User: The target is a plasmid maintenance system killer protein from Chloroflexota, and the binder is a nanobody.

Target sequence: MDVAFRSRRLQQRYERSAEATRSWGPDVGRRYIQRVESLFGADRIQDLYQVRAFDLHPLTGDRAGQYAMRLTGQMRLILTIDGDRNVTVEEVTDYHA

Starting nanobody: QVQLQESGGGLVQAGGSLRLSCAASGRDISNFPMGWYRQAPGKERELVATIFRGGFTIYADSVRGRFTIARDNAKNTVYLQMNSLNPEDTAVYYCNAKYVDGSGSSRESYWGQGTQVTVSS

Folding the sequences together gives this model.
């Protein structure tokens, strides 16, 4: 897919594992890189709905129009999606139920 | 430039196994995300499995536990081991390679011609 990053820091954290580790620790950092690689490697966004570990789903309320992908029990990767082949990596954030 | 050639497809009975191969030429694929997709008649092409450069793999839920993707960088080849096949696995199977630089500004996507897998009951 066509992947864009909201910020230069999000892009650097994908490109350099040490930057991801400094930002979020080794576990979240590794999973962030794997999720972004999966975005680049997928043909269409609907392919990633088939990967249950990702728990890809739309968000509601103040985040309507955004999507979440699971990194850990607490951490989420936030995306925006345009069509079926364009995605923007928006942020990594804590999830509070 | 990358050329992908699938092989190992054919007719097999339900419960059987097949191993698909995808030989790459033109470039070393060790840094490429490599994937298998399939398309059944009248259906959209769907993800089966992907292997990433670090050895991380993802599987569609419908094949998890039955199919295994593996990479042999010395042979510039990716494999799909398919076990416990059922008629729903009948499709044309395509190999895919994607190269994206770390900036996300360059995207190269290569597809093979496909190999037919037919599972009879």
């Amino acid at each position: 897919m066509d992947v864009a990053f909201r910020s230069r820091r999000l892009q650097q954290r994908y490109e350099r594992s040490a930057e991801a580790t400094r930002s979020w620790g080794p576990d979240v950092g590794r999973r962030y890189i794997q999720r972004v690689e999966s975005l680049f490697g997928a043909d269409r966004i609907q392919d990633l709905y088939q990967v249950r570990a990702f728990d890809l789903h739309p968000l509601t309320g103040d985040r309507a129009g955004q999507y979440a992908m699971r990194l850990t029990g607490q951490m989420r990767l936030i995306l925006t999606i345009d069509g079926d082949r364009n995605v923007t990596v928006e942020e990594v954030t804590d999830y509070h139920a | 430039q990358v050329q992908l050639q699938e092989s190992g497809g054919g007719l097999v009975q339900a419960g059987g196994s097949l191993r698909l191969s995808c030989a790459a030429s033109g470039r070393d694929i060790s840094n490429f995300p490599m994937g298998w997709y399939r398309q059944a008649p009248g259906k959209e092409r769907e993800l089966v499995a992907t292997i990433f450069r670090g050895g991380f793999t993802i599987y569609a839920d419908s094949v998890r536990g039955r199919f295994t993707i593996a990479r042999d960088n010395a042979k510039n080849t990716v494999y799909l081991q398919m076990n416990s096949l059922n008629p729903e696995d009948t499709a044309v199977y395509y190999c895919n390679a994607k190269y994206v630089d770390g900036s996300g500004s360059s995207r190269e996507s290569y597809w093979g011609q496909g190999t037919q897998v037919t599972v009879s009951s």

What is the site like?

Model: It is largely helical, mixing the target's hydrophobic F40, V51 and F54 with charged residues such as E37, D43, R44 and R52. Numbering runs sequentially along each chain, with no antibody scheme. The complexes are computer models, so every contact and binding outcome is predicted rather than measured. Each candidate is compared with the template, the best design so far.

User: The binder's F56, in CDR2, rests on target Q34, and its K98, in CDR3, lies against target G41, A42 and D43. Are F56A and K98Q together tolerated without loss of affinity?

Model: No, predicted affinity falls sharply. The candidate has no reliable pose, so its contacts are unknown and neither substitution can be blamed alone.

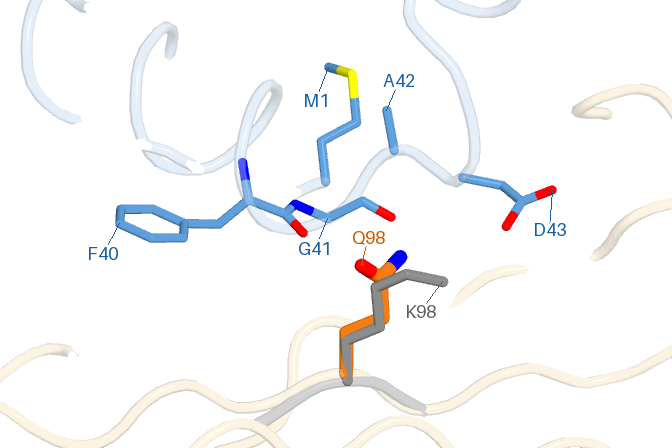
K98Q overlaid on the earlier pose near target G41, A42 and D43, with the old side chain gray, the new one orange and target residues blue. Dashes in these pictures mark polar contacts in a single prediction; only those that persist from model to model count as bonds in the text.

User: Binder I58, in CDR2, sits against target V51 and F54. Does I58Y enhance binding?

Model: No, it greatly reduces predicted binding, and no dependable pose emerges. Tyrosine may be too bulky or polar for this hydrophobic patch.

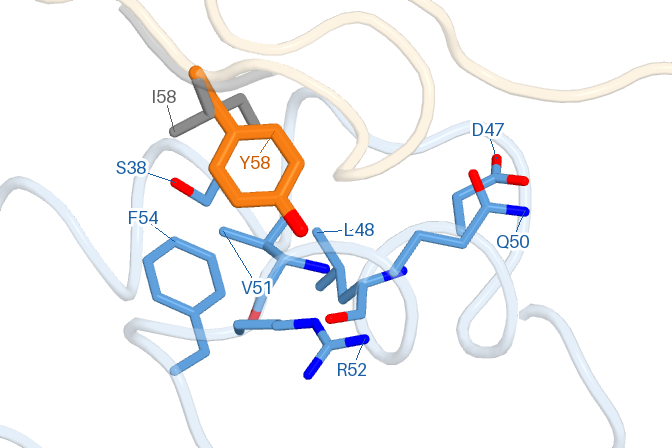
I58Y overlaid on the earlier pose, near target L48, V51 and F54.

User: Summarise the binding consequence of F56S, which replaces the ring touching target Q34.

Model: Much reduced binding is predicted, with no trustworthy placement on the target. Serine probably offers too little surface to replace the ring.

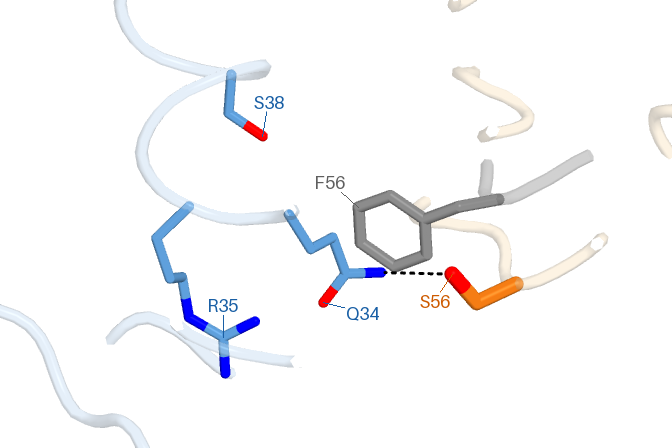
F56S beside target Q34, R35 and S38.

User: Weaker or stronger: the binder with I58L, at the contact with target V51 and F54?

Model: Weaker in the prediction, so the starting design remains the template. The pose is uncertain, but leucine matches isoleucine in size and differs in branching, which suggests that shape matters here.

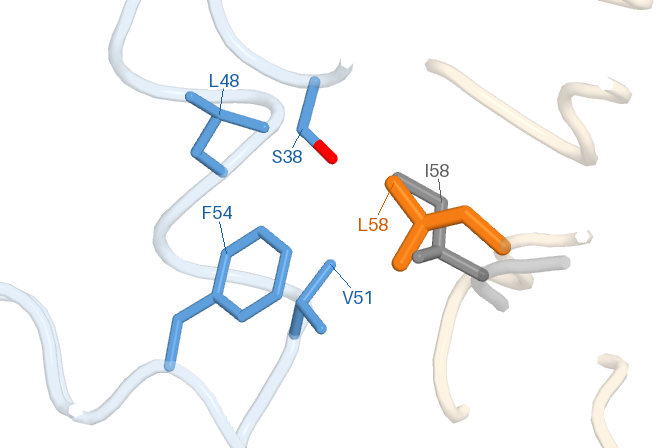
I58L with target S38, L48, V51 and F54.

User: Binder P33, in CDR1, makes no consistent target contact. Is P33I an upgrade or a downgrade for binding?

Model: A large predicted upgrade, and this candidate becomes the template. I33 lies against target G41, where the absence of a side chain likely leaves room for it. Elsewhere, binder R45 gains a salt bridge with target D43, and binder K98 a hydrogen bond to the G41 backbone.

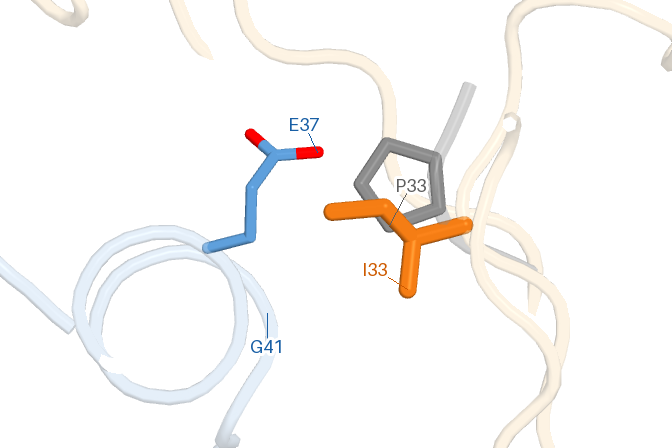
P33I beside target E37 and G41.

User: Is I58V, which shortens the side chain against target V51 and F54, tolerated without loss of affinity?

Model: No, computed affinity drops, and I58 stays. Valine still reaches both residues, but probably fills the space less snugly.

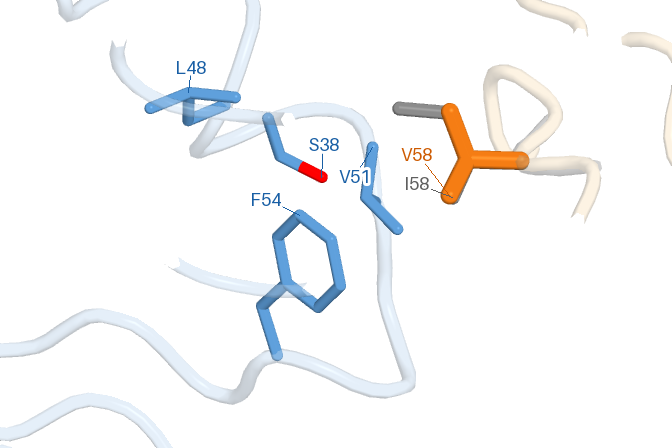
I58V with target S38, L48, V51 and F54.

User: Binder G104, in CDR3, only grazes target F40. Does G104Q enhance binding?

Model: No, predicted binding is essentially unaltered, and the template keeps glycine. Q104 finds no lasting partner, and binder R45 loses its salt bridge with target D43 at no evident cost.

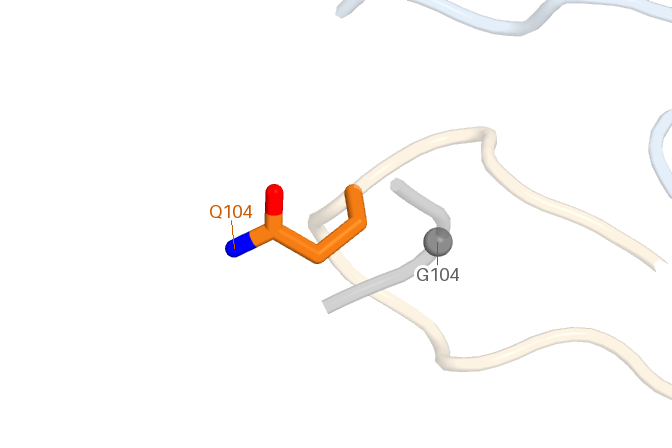
G104Q, with the old binder overlaid on the new pose and no target residue near enough to draw.

User: Summarise the binding consequence of F56V, again at the contact with target Q34.

Model: Reduced binding is expected, so it is not kept. The pose shifts, and V56 meets target V51 and F54 instead. Binder Y37, F52 and I58 gain contacts, but the salt bridges from binder E44 and R45 to target R44 and D43 disappear, as does binder L47's contact with target D47. The ring may help hold the original orientation.

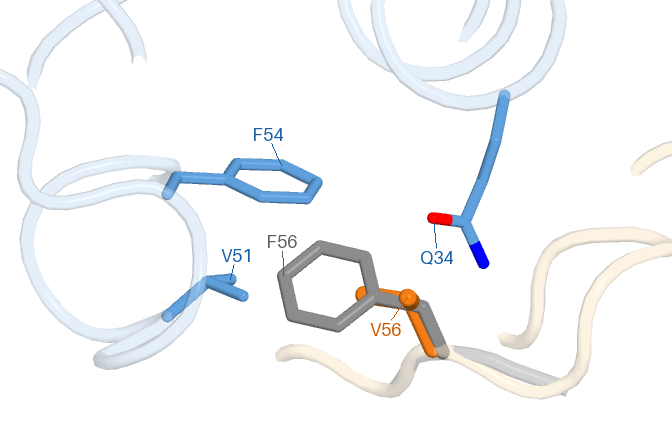
F56V with target Q34, V51 and F54, the old binder overlaid on the new pose.

User: Binder R53, in CDR2, forms a salt bridge with target E37, and binder R107, in CDR3, forms one with target D2. Weaker or stronger: the binder with R53K and R107T?

Model: Stronger, as modelled, and both substitutions enter the template. The salt bridges are gone, leaving K53 just brushing E37 and T107 just brushing target F40. These contacts do not explain the gain, and neither substitution can be credited alone.

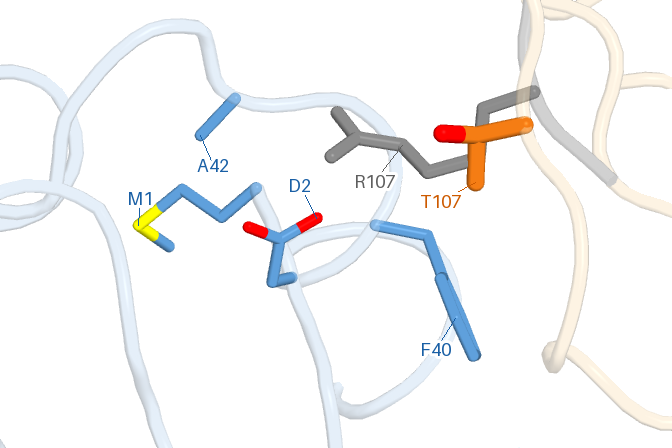
R107T with target M1, D2, F40 and A42.

User: Binder F52, in CDR2, lies over target E37 and S38, while the backbone of binder S103, in CDR3, hydrogen-bonds to target Q11. Is F52Y with S103L an upgrade or a downgrade?

Model: A large predicted downgrade, and neither is kept. Y52 retains its packing and adds a hydrogen bond to S38, while L103 trades its hydrogen bond for contact with target Q11 and E15. Burying a hydroxyl or placing leucine among polar residues could be costly, but the effects cannot be separated.

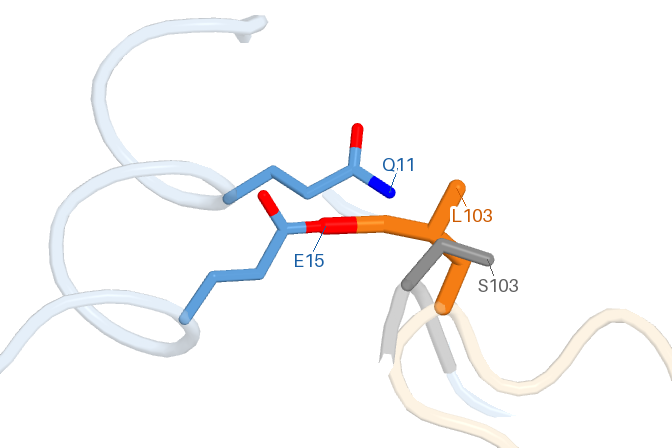
S103L beside target Q11 and E15.

User: Is F56W, which enlarges the ring on target Q34, tolerated without loss of affinity?

Model: Yes, and predicted affinity even improves, so W56 joins the template. It keeps the Q34 contact and hydrogen-bonds to target E37. That glutamate also gains packing from binder I33 and a hydrogen bond from the binder's K53 backbone. The indole likely suits this spot by combining a broad face with an NH donor.

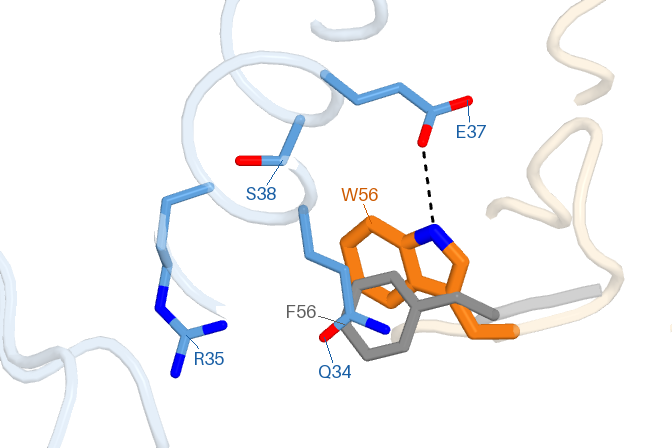
F56W with target Q34, R35, E37 and S38.

User: Binder W56 now touches target Q34 and bonds to E37. Does W56Y enhance binding?

Model: No, it reduces modelled binding, and tryptophan stays. Tyrosine still covers Q34, but hydrogen-bonds to target R35 instead, and binder I33 and K53 lose those new links to E37. The position of the ring's polar group seems to matter.

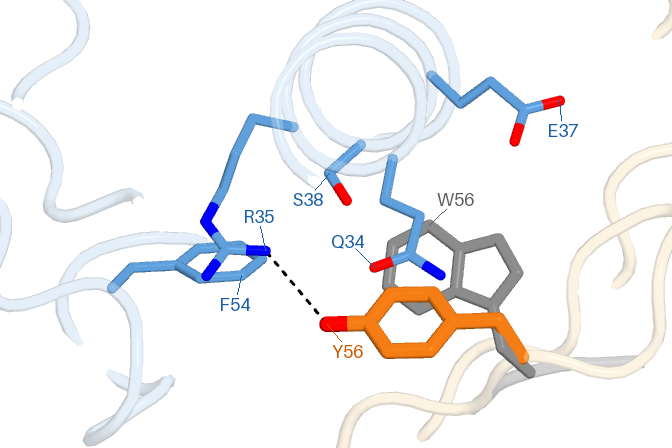
W56Y near target Q34, R35 and E37.

User: Summarise the binding consequence of I58V on this template, where isoleucine still meets target V51 and F54.

Model: Reduced binding is again predicted, so I58 remains. Valine now reaches only V51, and binder K53 loses its backbone bond to target E37. The shorter side chain apparently underfills the patch.

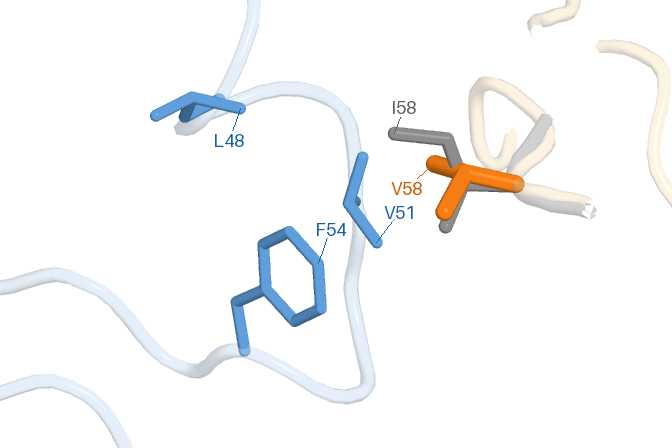
I58V with target L48, V51 and F54.

User: Binder G104 lightly touches target V3 and F40. Weaker or stronger: the binder with G104V?

Model: Neither; predicted binding is about the same, and the template stands. V104 only skims F40. Binder I33 and K53 lose their links to target E37, and binder S103 its bond to target Q11, which suggests these contacts are not decisive.

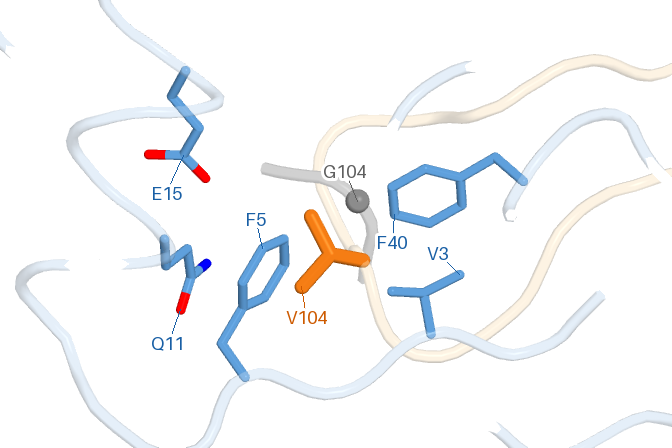
G104V near target V3, Q11 and F40.

User: Binder G54, in CDR2, has no regular partner on the target. Is G54S an upgrade or a downgrade?

Model: Neither; it is a predicted sideways move and is not adopted. Serine also stays clear of the target, which may be why it matters little, although the same I33 and K53 links to target E37 drop out.

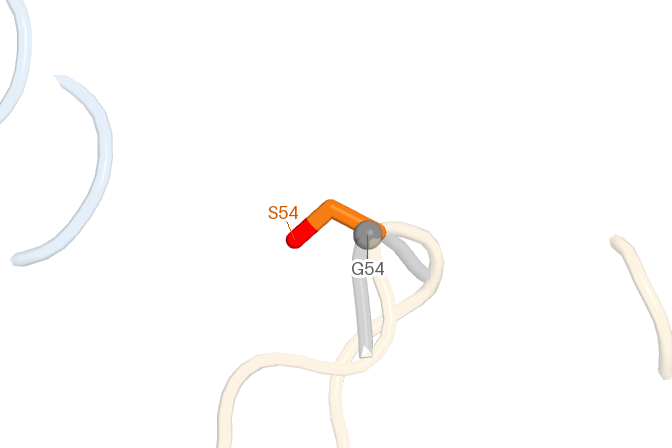
G54S, with no target residue close enough to show.

User: Binder S106, in CDR3, also lacks a persistent contact. Is S106I tolerated without loss of affinity?

Model: No, predicted affinity falls steeply, and serine stays. I106 reaches target F40, but the binder loses the K53 backbone bond to target E37, the D61 salt bridge with target R52 and the W111 contact with target D43. Accommodating isoleucine may strain the fit across the interface.

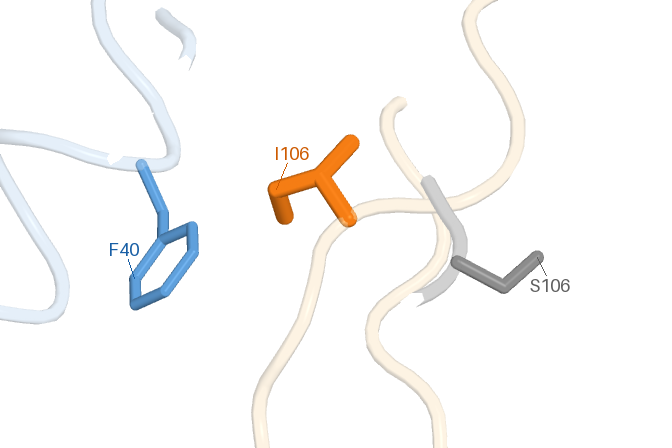
S106I beside target F40, with the old binder overlaid on the new pose.

User: Which design is best overall?

Model: The one carrying P33I, R53K, F56W and R107T. It is predicted to bind far better than the start, with a confidently modelled interface.

Its sequence: QVQLQESGGGLVQAGGSLRLSCAASGRDISNFIMGWYRQAPGKERELVATIFKGGWTIYADSVRGRFTIARDNAKNTVYLQMNSLNPEDTAVYYCNAKYVDGSGSSTESYWGQGTQVTVSS

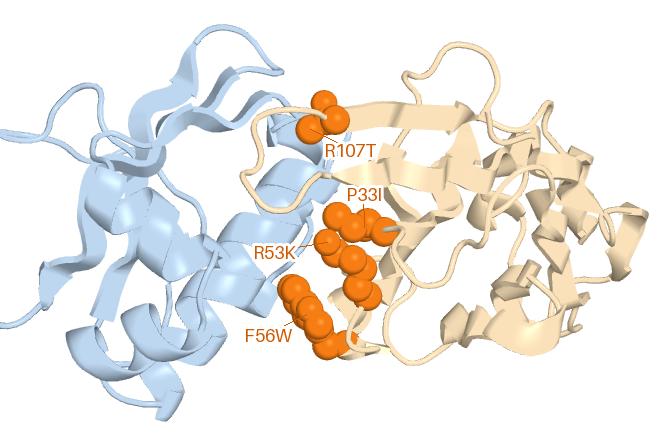
The final complex, with the target pale blue, the binder pale orange and side chains that differ from the start as orange spheres.

User: What does this target want from a binder?

Model: The predictions favor closely fitted hydrophobic side chains: isoleucine at binder position 33 over target G41, isoleucine at 58 against target V51 and F54, and tryptophan at 56, covering target Q34 while donating a hydrogen bond to E37. K53 and T107 are favored as a pair, despite giving up salt bridges.

Around these, binder F52 covers target E37 and S38, K98 bonds to the target's G41 backbone, and V100 meets target F40. The framework's charged E44, R45 and D61 pair with target R44, D43 and R52, respectively. No candidate tests any of these residues alone.

The predictions disfavor small residues or tyrosine in place of W56, valine, leucine or tyrosine at 58, isoleucine at 106, and F52Y combined with S103L. The substitutions tried at 54 and 104 offer no predicted gain.